# Mutating a minibinder against a protein-glutamate methylesterase

The target was a protein-glutamate methylesterase from Chloroflexota.

Target sequence: MANCSTIIIVGASTGGPQTVRSLMTRLPVLDACVLIVLHMPKYINASVRKSMSAVTPMKVELAADGMALENGLILIAPSETHMVLENNQRVRLVDGKKVNYVRPSIDITMKSVTRDGDVHVIGIVLTGMGSDGAKGISHIKDLGGATFAQDESTCVVYGMPKAAVETGKVDFILPPEEIADKVAEMIGNMRDSQADPGIQGNGSPSAVKLK

Starting binder: GFLTVEEAERLKEEFAREEGLSEYQKKILAIRFREFVDLKDPNHSGKVSKREFFELLKDFRDIKDYIDANQ

Structure prediction before any mutation:
Amino acid sequence: MANCSTIIIVGASTGGPQTVRSLMTRLPVLDACVLIVLHMPKYINASVRKSMSAVTPMKVELAADGMALENGLILIAPSETHMVLENNQRVRLVDGKKVNYVRPSIDITMKSVTRDGDVHVIGIVLTGMGSDGAKGISHIKDLGGATFAQDESTCVVYGMPKAAVETGKVDFILPPEEIADKVAEMIGNMRDSQADPGIQGNGSPSAVKLK
Amino acid sequence: GFLTVEEAERLKEEFAREEGLSEYQKKILAIRFREFVDLKDPNHSGKVSKREFFELLKDFRDIKDYIDANQ
Repeated sequence: MANCSTIIIVGASTGGPQTVRSLMTRLPVLDACVLIVLHMPKYINASVRKSMSAVTPMKVELAADGMALENGLILIAPSETHMVLENNQRVRLVDGKKVNYVRPSIDITMKSVTRDGDVHVIGIVLTGMGSDGAKGISHIKDLGGATFAQDESTCVVYGMPKAAVETGKVDFILPPEEIADKVAEMIGNMRDSQADPGIQGNGSPSAVKLK
Repeated sequence: GFLTVEEAERLKEEFAREEGLSEYQKKILAIRFREFVDLKDPNHSGKVSKREFFELLKDFRDIKDYIDANQ
């Protein structure tokens, strides 16, 4: 039994805190849980939570072991541990070696998503050096999720998004504000499809006639 | 203690010189320093924690060769 409709996983590194803040500022309360993985030291992540809480209507927490995913919740991965999903329903904090020179790793979180429910998954790789997130984006795409990379012109460091794009598995390459708009649109469409099959009887585009 | 942001910036520049940082490494350090200041001095007091600032530099030293490999 899932407590959230969509899991959104956002990864960023250098330039990331401001970029993620800009992304979340543009979003309303979502029928989604947002997992944020930043390559930042421990003493920075508490400050990121505070800064983000000031600009989003969603609830922002540092992830703790065993926390359930919920719609309208943003979970920030704590430093010095990896964050994984258990059954697409809970976060677990697991010890392990650094991956791609980092802990938490974006790849570790993204690759922990499984194909075992009605939960939709969105992967987003933003500014940062290195290649963390590229394997995770490929995994999310292979599960049928939607995948995004920040476009080069808006990146502080065009490393991680470039590596993600090079997998061939990124659906949308966009500036952060356009990523936010597209994500909100996608989640709104998912809700409409689940809520009322009869909505299509009044001018629905589902019966498009080509002329 | 505390450092003023100006003192921290001077120490950052001294660190870059002492470590022999490349131009790319200096660019990344400058970005990470600004992120640090923005997050830790949100009320613009002009001061940052001395201990946390030196942890920033230590963390940077640990990853600097990775930075060059991924420019």

All structures and binding effects described here were computed, not measured.

## L39Y/E55L

L39Y/E55L left predicted binding about where it was. In the binder's second helix, Leu39 lay against the target's Pro17, Ile44, Ser47 and Val48. Tyrosine kept these neighbours, reached Ser51 and made a backbone hydrogen bond to Ser47, while binder Lys40 lost its own bond to that serine. In the third helix, Leu55 touched target Tyr43 as glutamate had. Gains and losses may have cancelled, and the starting binder remained the parent sequence.

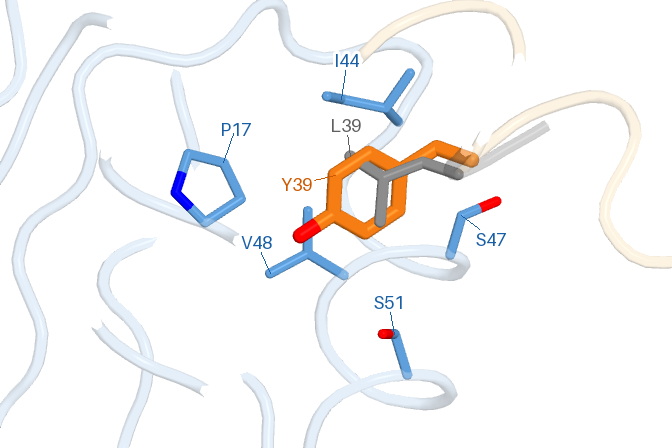
L39Y beside target Pro17, Ile44, Ser47, Val48 and Ser51, with the old side chain gray, the new one orange and target residues blue. Dashes in these pictures mark polar contacts in a single prediction; the discussion ignores those that don't recur across predictions.

## R32L/F36M

According to the prediction, R32L/F36M bound better than the parent sequence. The contacts did not explain why. In the second helix, Leu32 gave up arginine's hydrogen bond to target Thr14, and Met36 only grazed target Tyr43, where phenylalanine had rested. Hydrogen bonds to target Ser47 and Tyr43 also disappeared. Both mutations were carried forward.

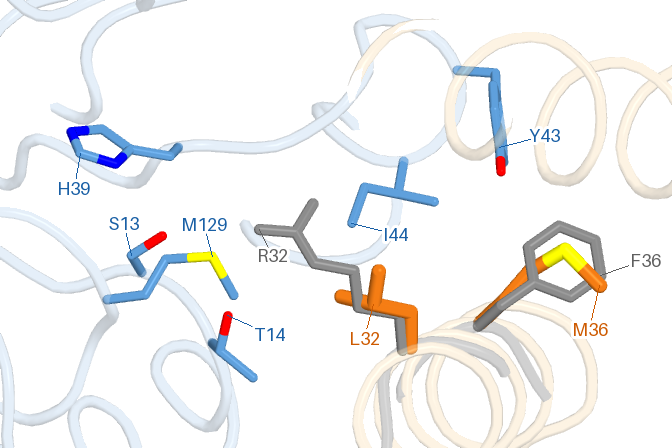
R32L/F36M near target Ser13, Thr14, Tyr43, Ile44 and Met129.

## L56F/N70M

With L56F/N70M, the binder likely ranked above the parent sequence. Near the end of the third helix, Asn70 had only brushed target Gly130, whereas methionine lay against Tyr101, Met129 and Gly130. A flexible, nonpolar side chain plausibly suited that aromatic and sulfur-containing patch, although its effect was not isolated. Phe56, like leucine, scarcely reached target Tyr43, and binder Lys40 regained its bond to target Ser47. This design became the parent sequence.

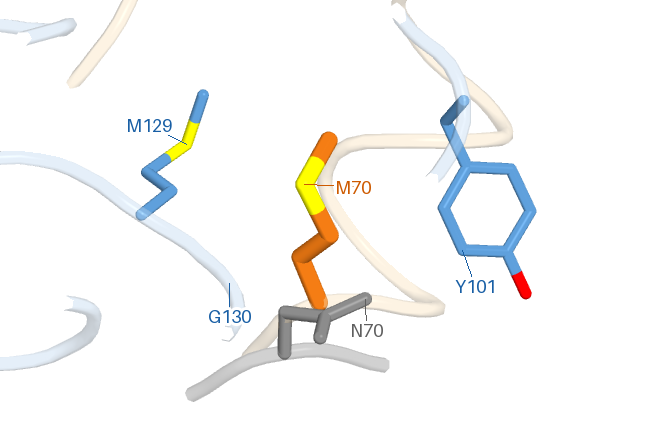
N70M with target Tyr101, Met129 and Gly130.

## E52V/E55I

For E52V/E55I, the computed result was rough parity with the parent sequence. Both third-helix glutamates had leaned on target Tyr43, and their branched, nonpolar replacements did the same. Their charges seemed dispensable, but extra hydrophobicity brought no evident reward, and neither mutation was kept.

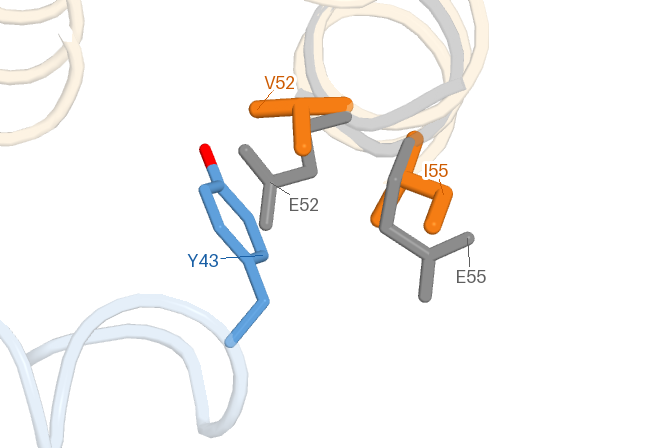
E52V/E55I around target Tyr43.

## E35Q/L39M

E35Q/L39M was predicted to bind more loosely than the parent sequence. In the second helix, Glu35 had hydrogen-bonded to the backbone of target Gly15 and nestled against Gly15 and Pro17. Glutamine preserved the bond but lost the packing against Gly15, while Met39 lost leucine's contact with Pro17. A neutral amide generally accepts hydrogen bonds less strongly than a carboxylate, so either charge or fit could have mattered. The pair was dropped.

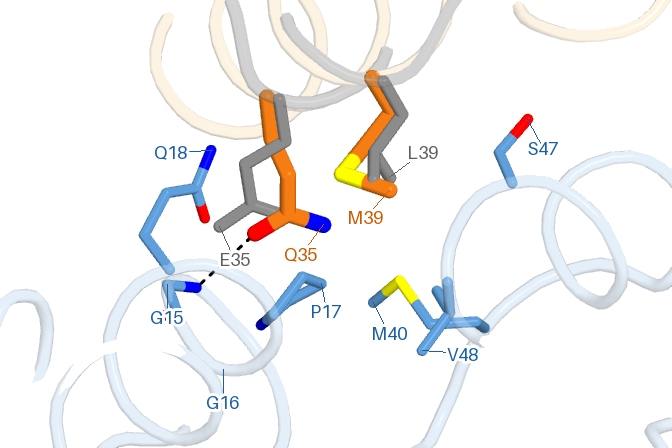
E35Q/L39M near target Gly15, Pro17, Ser47 and Val48.

## E35Y/Y66I

The E35Y/Y66I mutant showed greatly diminished predicted binding and was discarded. It could not be placed reliably on the target, so its contacts were unknown. A bulky ring may have been unable to replace the carboxylate at target Gly15, and the third helix also lost the aromatic side chain that had met target Tyr101.

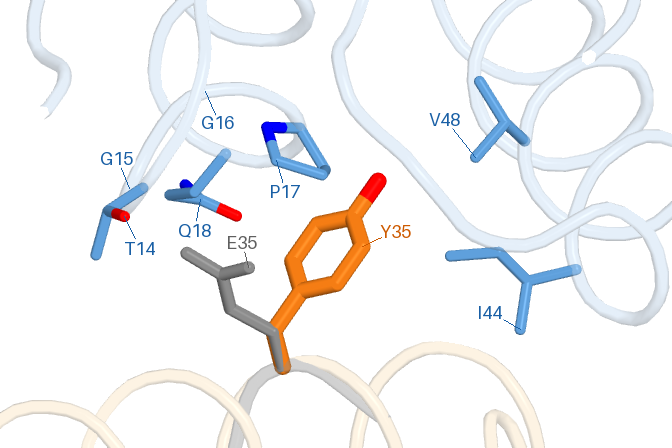
E35Y laid onto the earlier design's pose, near target Thr14, Gly15, Gly16 and Pro17.

## L39W/Y66F

L39W/Y66F sent predicted binding sharply downward. Trp39 retained leucine's target neighbours and added Ser51, while Phe66 still met target Tyr101, so the contacts offered no clear cause. Tryptophan may have fitted awkwardly, or the hydroxyl of binder Tyr66 may have mattered. The parent sequence stood.

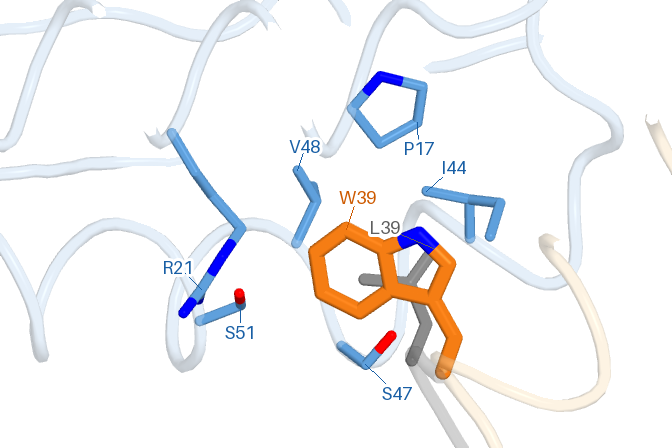
L39W among target Pro17, Arg21, Ile44, Ser47, Val48 and Ser51.

## L39F/F56A

The prediction had L39F/F56A binding far worse than the parent sequence. Phe39 reached target Arg21 and Ser51 but left Ile44. Ala56 remained marginal to the interface, yet binder Met36 and Glu55 both lost hold of target Tyr43. Since tyrosine had been tolerated at position 39 in an earlier background, ring size alone was an unconvincing explanation; shrinking residue 56 may have loosened the binder's own packing. Neither mutation was retained.

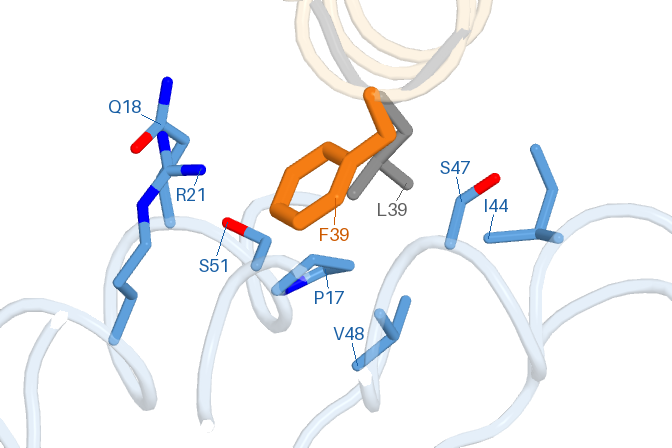
L39F with target Pro17, Arg21, Ile44, Ser47, Val48 and Ser51.

## I28K/E52D

With I28K/E52D, the binder fell far below the parent sequence in predicted binding. In the second helix, Lys28 kept isoleucine's contact with target Met129 and added Val157, but placing a charge beside these nonpolar residues was potentially costly. The shorter Asp52 hardly reached target Tyr43. This pair was also set aside.

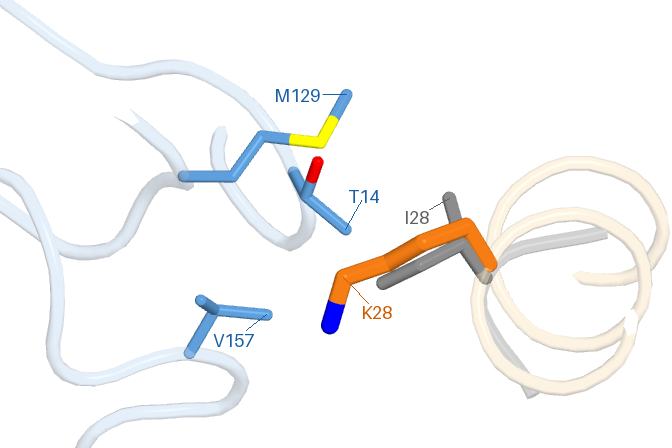
I28K near target Thr14, Met129 and Val157.

## M36F/E52V

For M36F/E52V, modelled binding came out about level with the parent sequence, which was kept. Both positions touched target Tyr43 before and after mutation. That restoring Phe36 cost nothing apparent hinted that R32L had mattered more in the earlier gain, though the background had since changed.

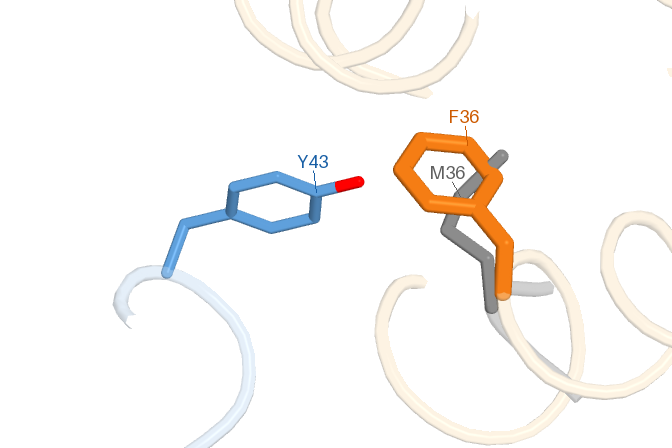
M36F beside target Tyr43.

## L32V/E35D

L32V/E35D was probably indistinguishable from the parent sequence in predicted binding. Valine, like leucine, only skimmed target Thr14. Asp35 held the hydrogen bond to the target's Gly15 backbone and the contact with Pro17, suggesting that a shorter acid could do glutamate's job. The pair was not adopted.

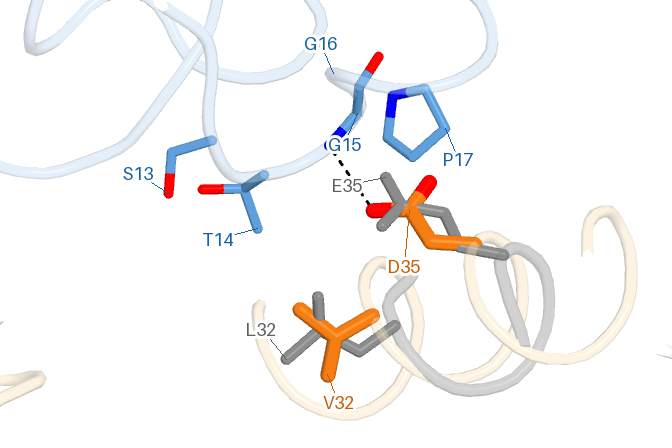
L32V/E35D along target Ser13, Thr14, Gly15, Gly16 and Pro17.

## E35D/E52D

The E35D/E52D mutant showed enhanced predicted binding. Asp35 kept all of glutamate's contacts with target Gly15 and Pro17, and Asp52 still touched target Tyr43. Elsewhere, binder Leu32 settled against target Thr14, binder Asp38 formed a salt bridge with target Arg21, and binder Asp59 met target Pro41, although binder Met36 left Tyr43.

The shorter acids may have let the helices seat more closely. Each had appeared before without a gain, so neither could take sole credit, but the result pointed to Lys28 as the likelier problem in I28K/E52D. This design became the parent sequence.

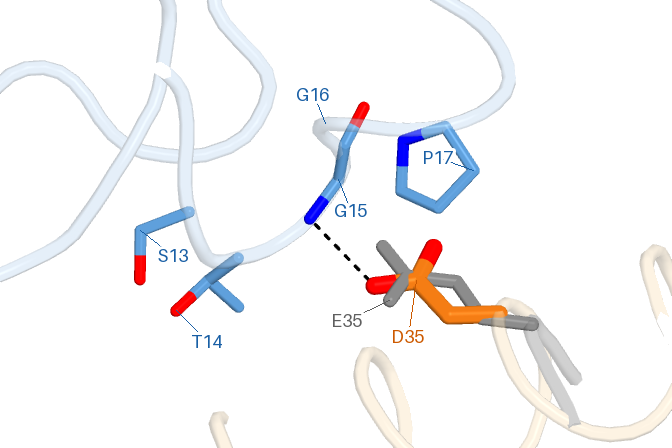
E35D beside target Ser13, Thr14, Gly15, Gly16 and Pro17.

## D35Y/I67H

D35Y/I67H lowered predicted binding steeply and was not kept. No trustworthy bound structure emerged. Tyrosine again removed the acid facing target Gly15, while histidine put a polar ring where the third helix's Ile67 had rested on target Met129. Either could have disrupted the fit.

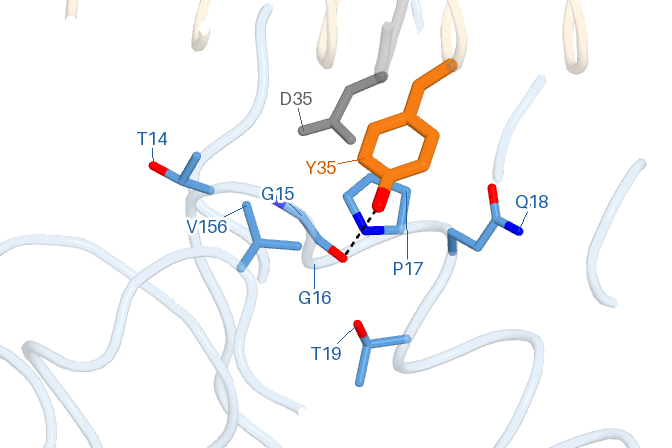
D35Y near target Thr14, Gly15, Gly16, Pro17 and Val156.

## I28L/D35N

According to the prediction, I28L/D35N bound much worse than the parent sequence, and its placement was uncertain. Asparagine nearly matches aspartate in shape, so the loss fitted a need for negative charge at the target's Gly15 backbone. However, leucine also altered the branching of the side chain that had touched target Met129. Both mutations were dropped.

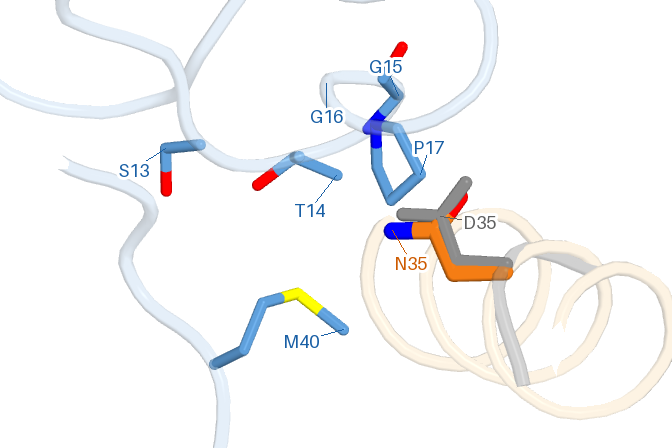
D35N laid onto the earlier design's pose, near target Thr14, Gly15, Gly16 and Pro17.

## F56L/I67E

With F56L/I67E, the binder likely ranked far below the parent sequence, again without a dependable binding geometry. Leu56 had been present in earlier designs that docked, which made Glu67 the stronger suspect: it introduced a charge where isoleucine had covered nonpolar target Met129. The parent sequence was retained.

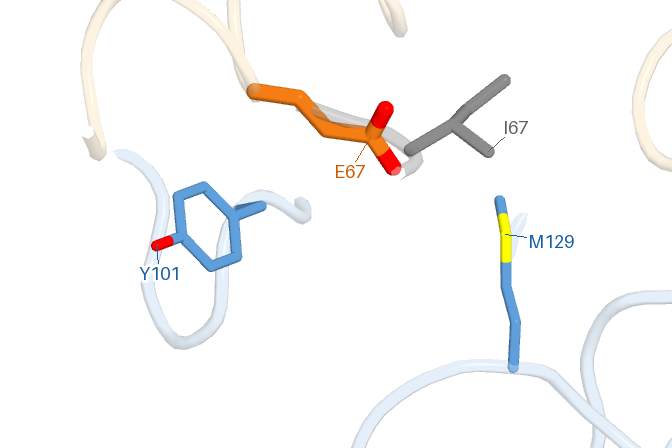
I67E laid onto the earlier design's pose, near target Tyr101 and Met129.

## E55V/A69L

For E55V/A69L, computed binding roughly matched the parent sequence. Val55 took over glutamate's contact with target Tyr43, and Leu69, late in the third helix, packed against target Tyr101, which alanine had merely grazed. Binder Asp59 lost target Pro41, however, and the added nonpolar contact brought no net benefit. The mutations were not carried forward.

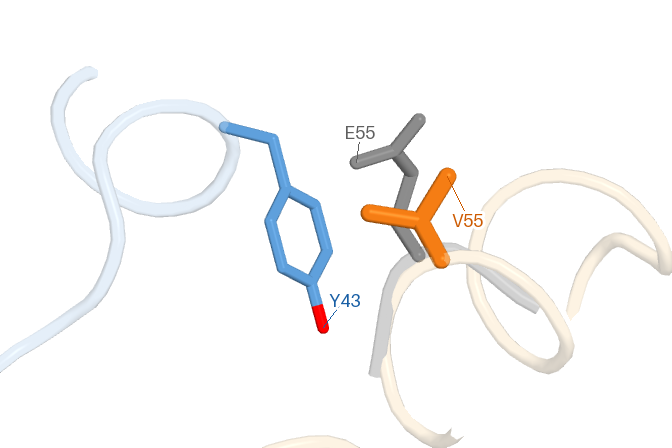
E55V against target Tyr43.

## D35E/I63E

D35E/I63E was predicted to bind about as tightly as the parent sequence. Glu35 reproduced aspartate's contacts. In the third helix, Ile63 had been at the fringe of target Met129, and glutamate instead formed a salt bridge with target Lys98. The bridge between binder Asp38 and target Arg21 disappeared, perhaps offsetting it. The parent sequence stayed unchanged.

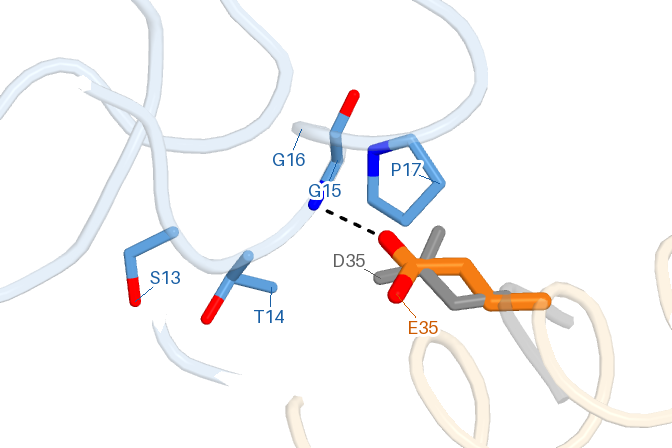
D35E beside target Ser13, Thr14, Gly15, Gly16 and Pro17.

## The final design

The best design carried R32L/E35D/F36M/E52D/L56F/N70M. It was predicted to bind far better than the starting binder, with a confidently modelled interface.

Final binder: GFLTVEEAERLKEEFAREEGLSEYQKKILAILFRDMVDLKDPNHSGKVSKRDFFEFLKDFRDIKDYIDAMQ

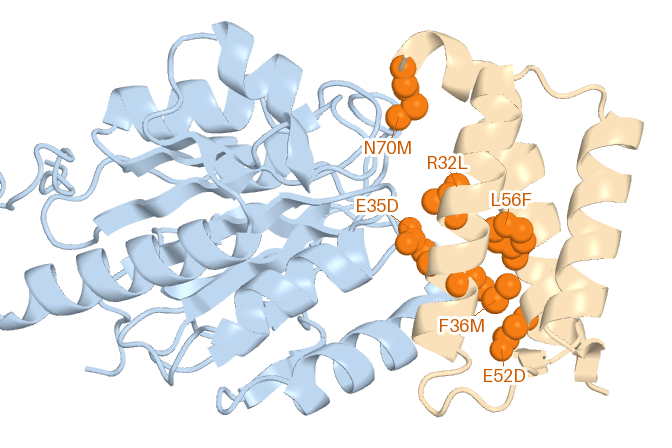
The whole final complex, with the target pale blue, the binder pale orange and side chains that differ from the start as orange spheres.

## What this target wants from a binder

The predictions favored an acid, aspartate or glutamate, at binder position 35, hydrogen-bonded to the backbone of target Gly15. Every design with an amide or tyrosine there lost ground, though each carried a second mutation. Nearby, they favored leucine at 39 against target Pro17, Ile44, Ser47 and Val48; no replacement brought a gain. Binder Lys40 supplied hydrogen bonds to target Tyr43 and Ser47, and binder Asp38 paired with target Arg21.

Around target Met129 and Tyr101, the predictions favored nonpolar or aromatic binder side chains: Ile28, Tyr66, Ile67 and Met70, the last also sharing a backbone hydrogen bond with target Gly130. Binder Ile31 and Leu32 covered target Thr14. Positions 36, 52 and 55, around target Tyr43, were more permissive, and making them more hydrophobic did not help.

On these predictions, the changes to avoid were removing the acid at 35, placing charged or polar residues at 28 or 67 and, more tentatively, introducing tryptophan at 39, replacing Tyr66 or cutting position 56 down to alanine.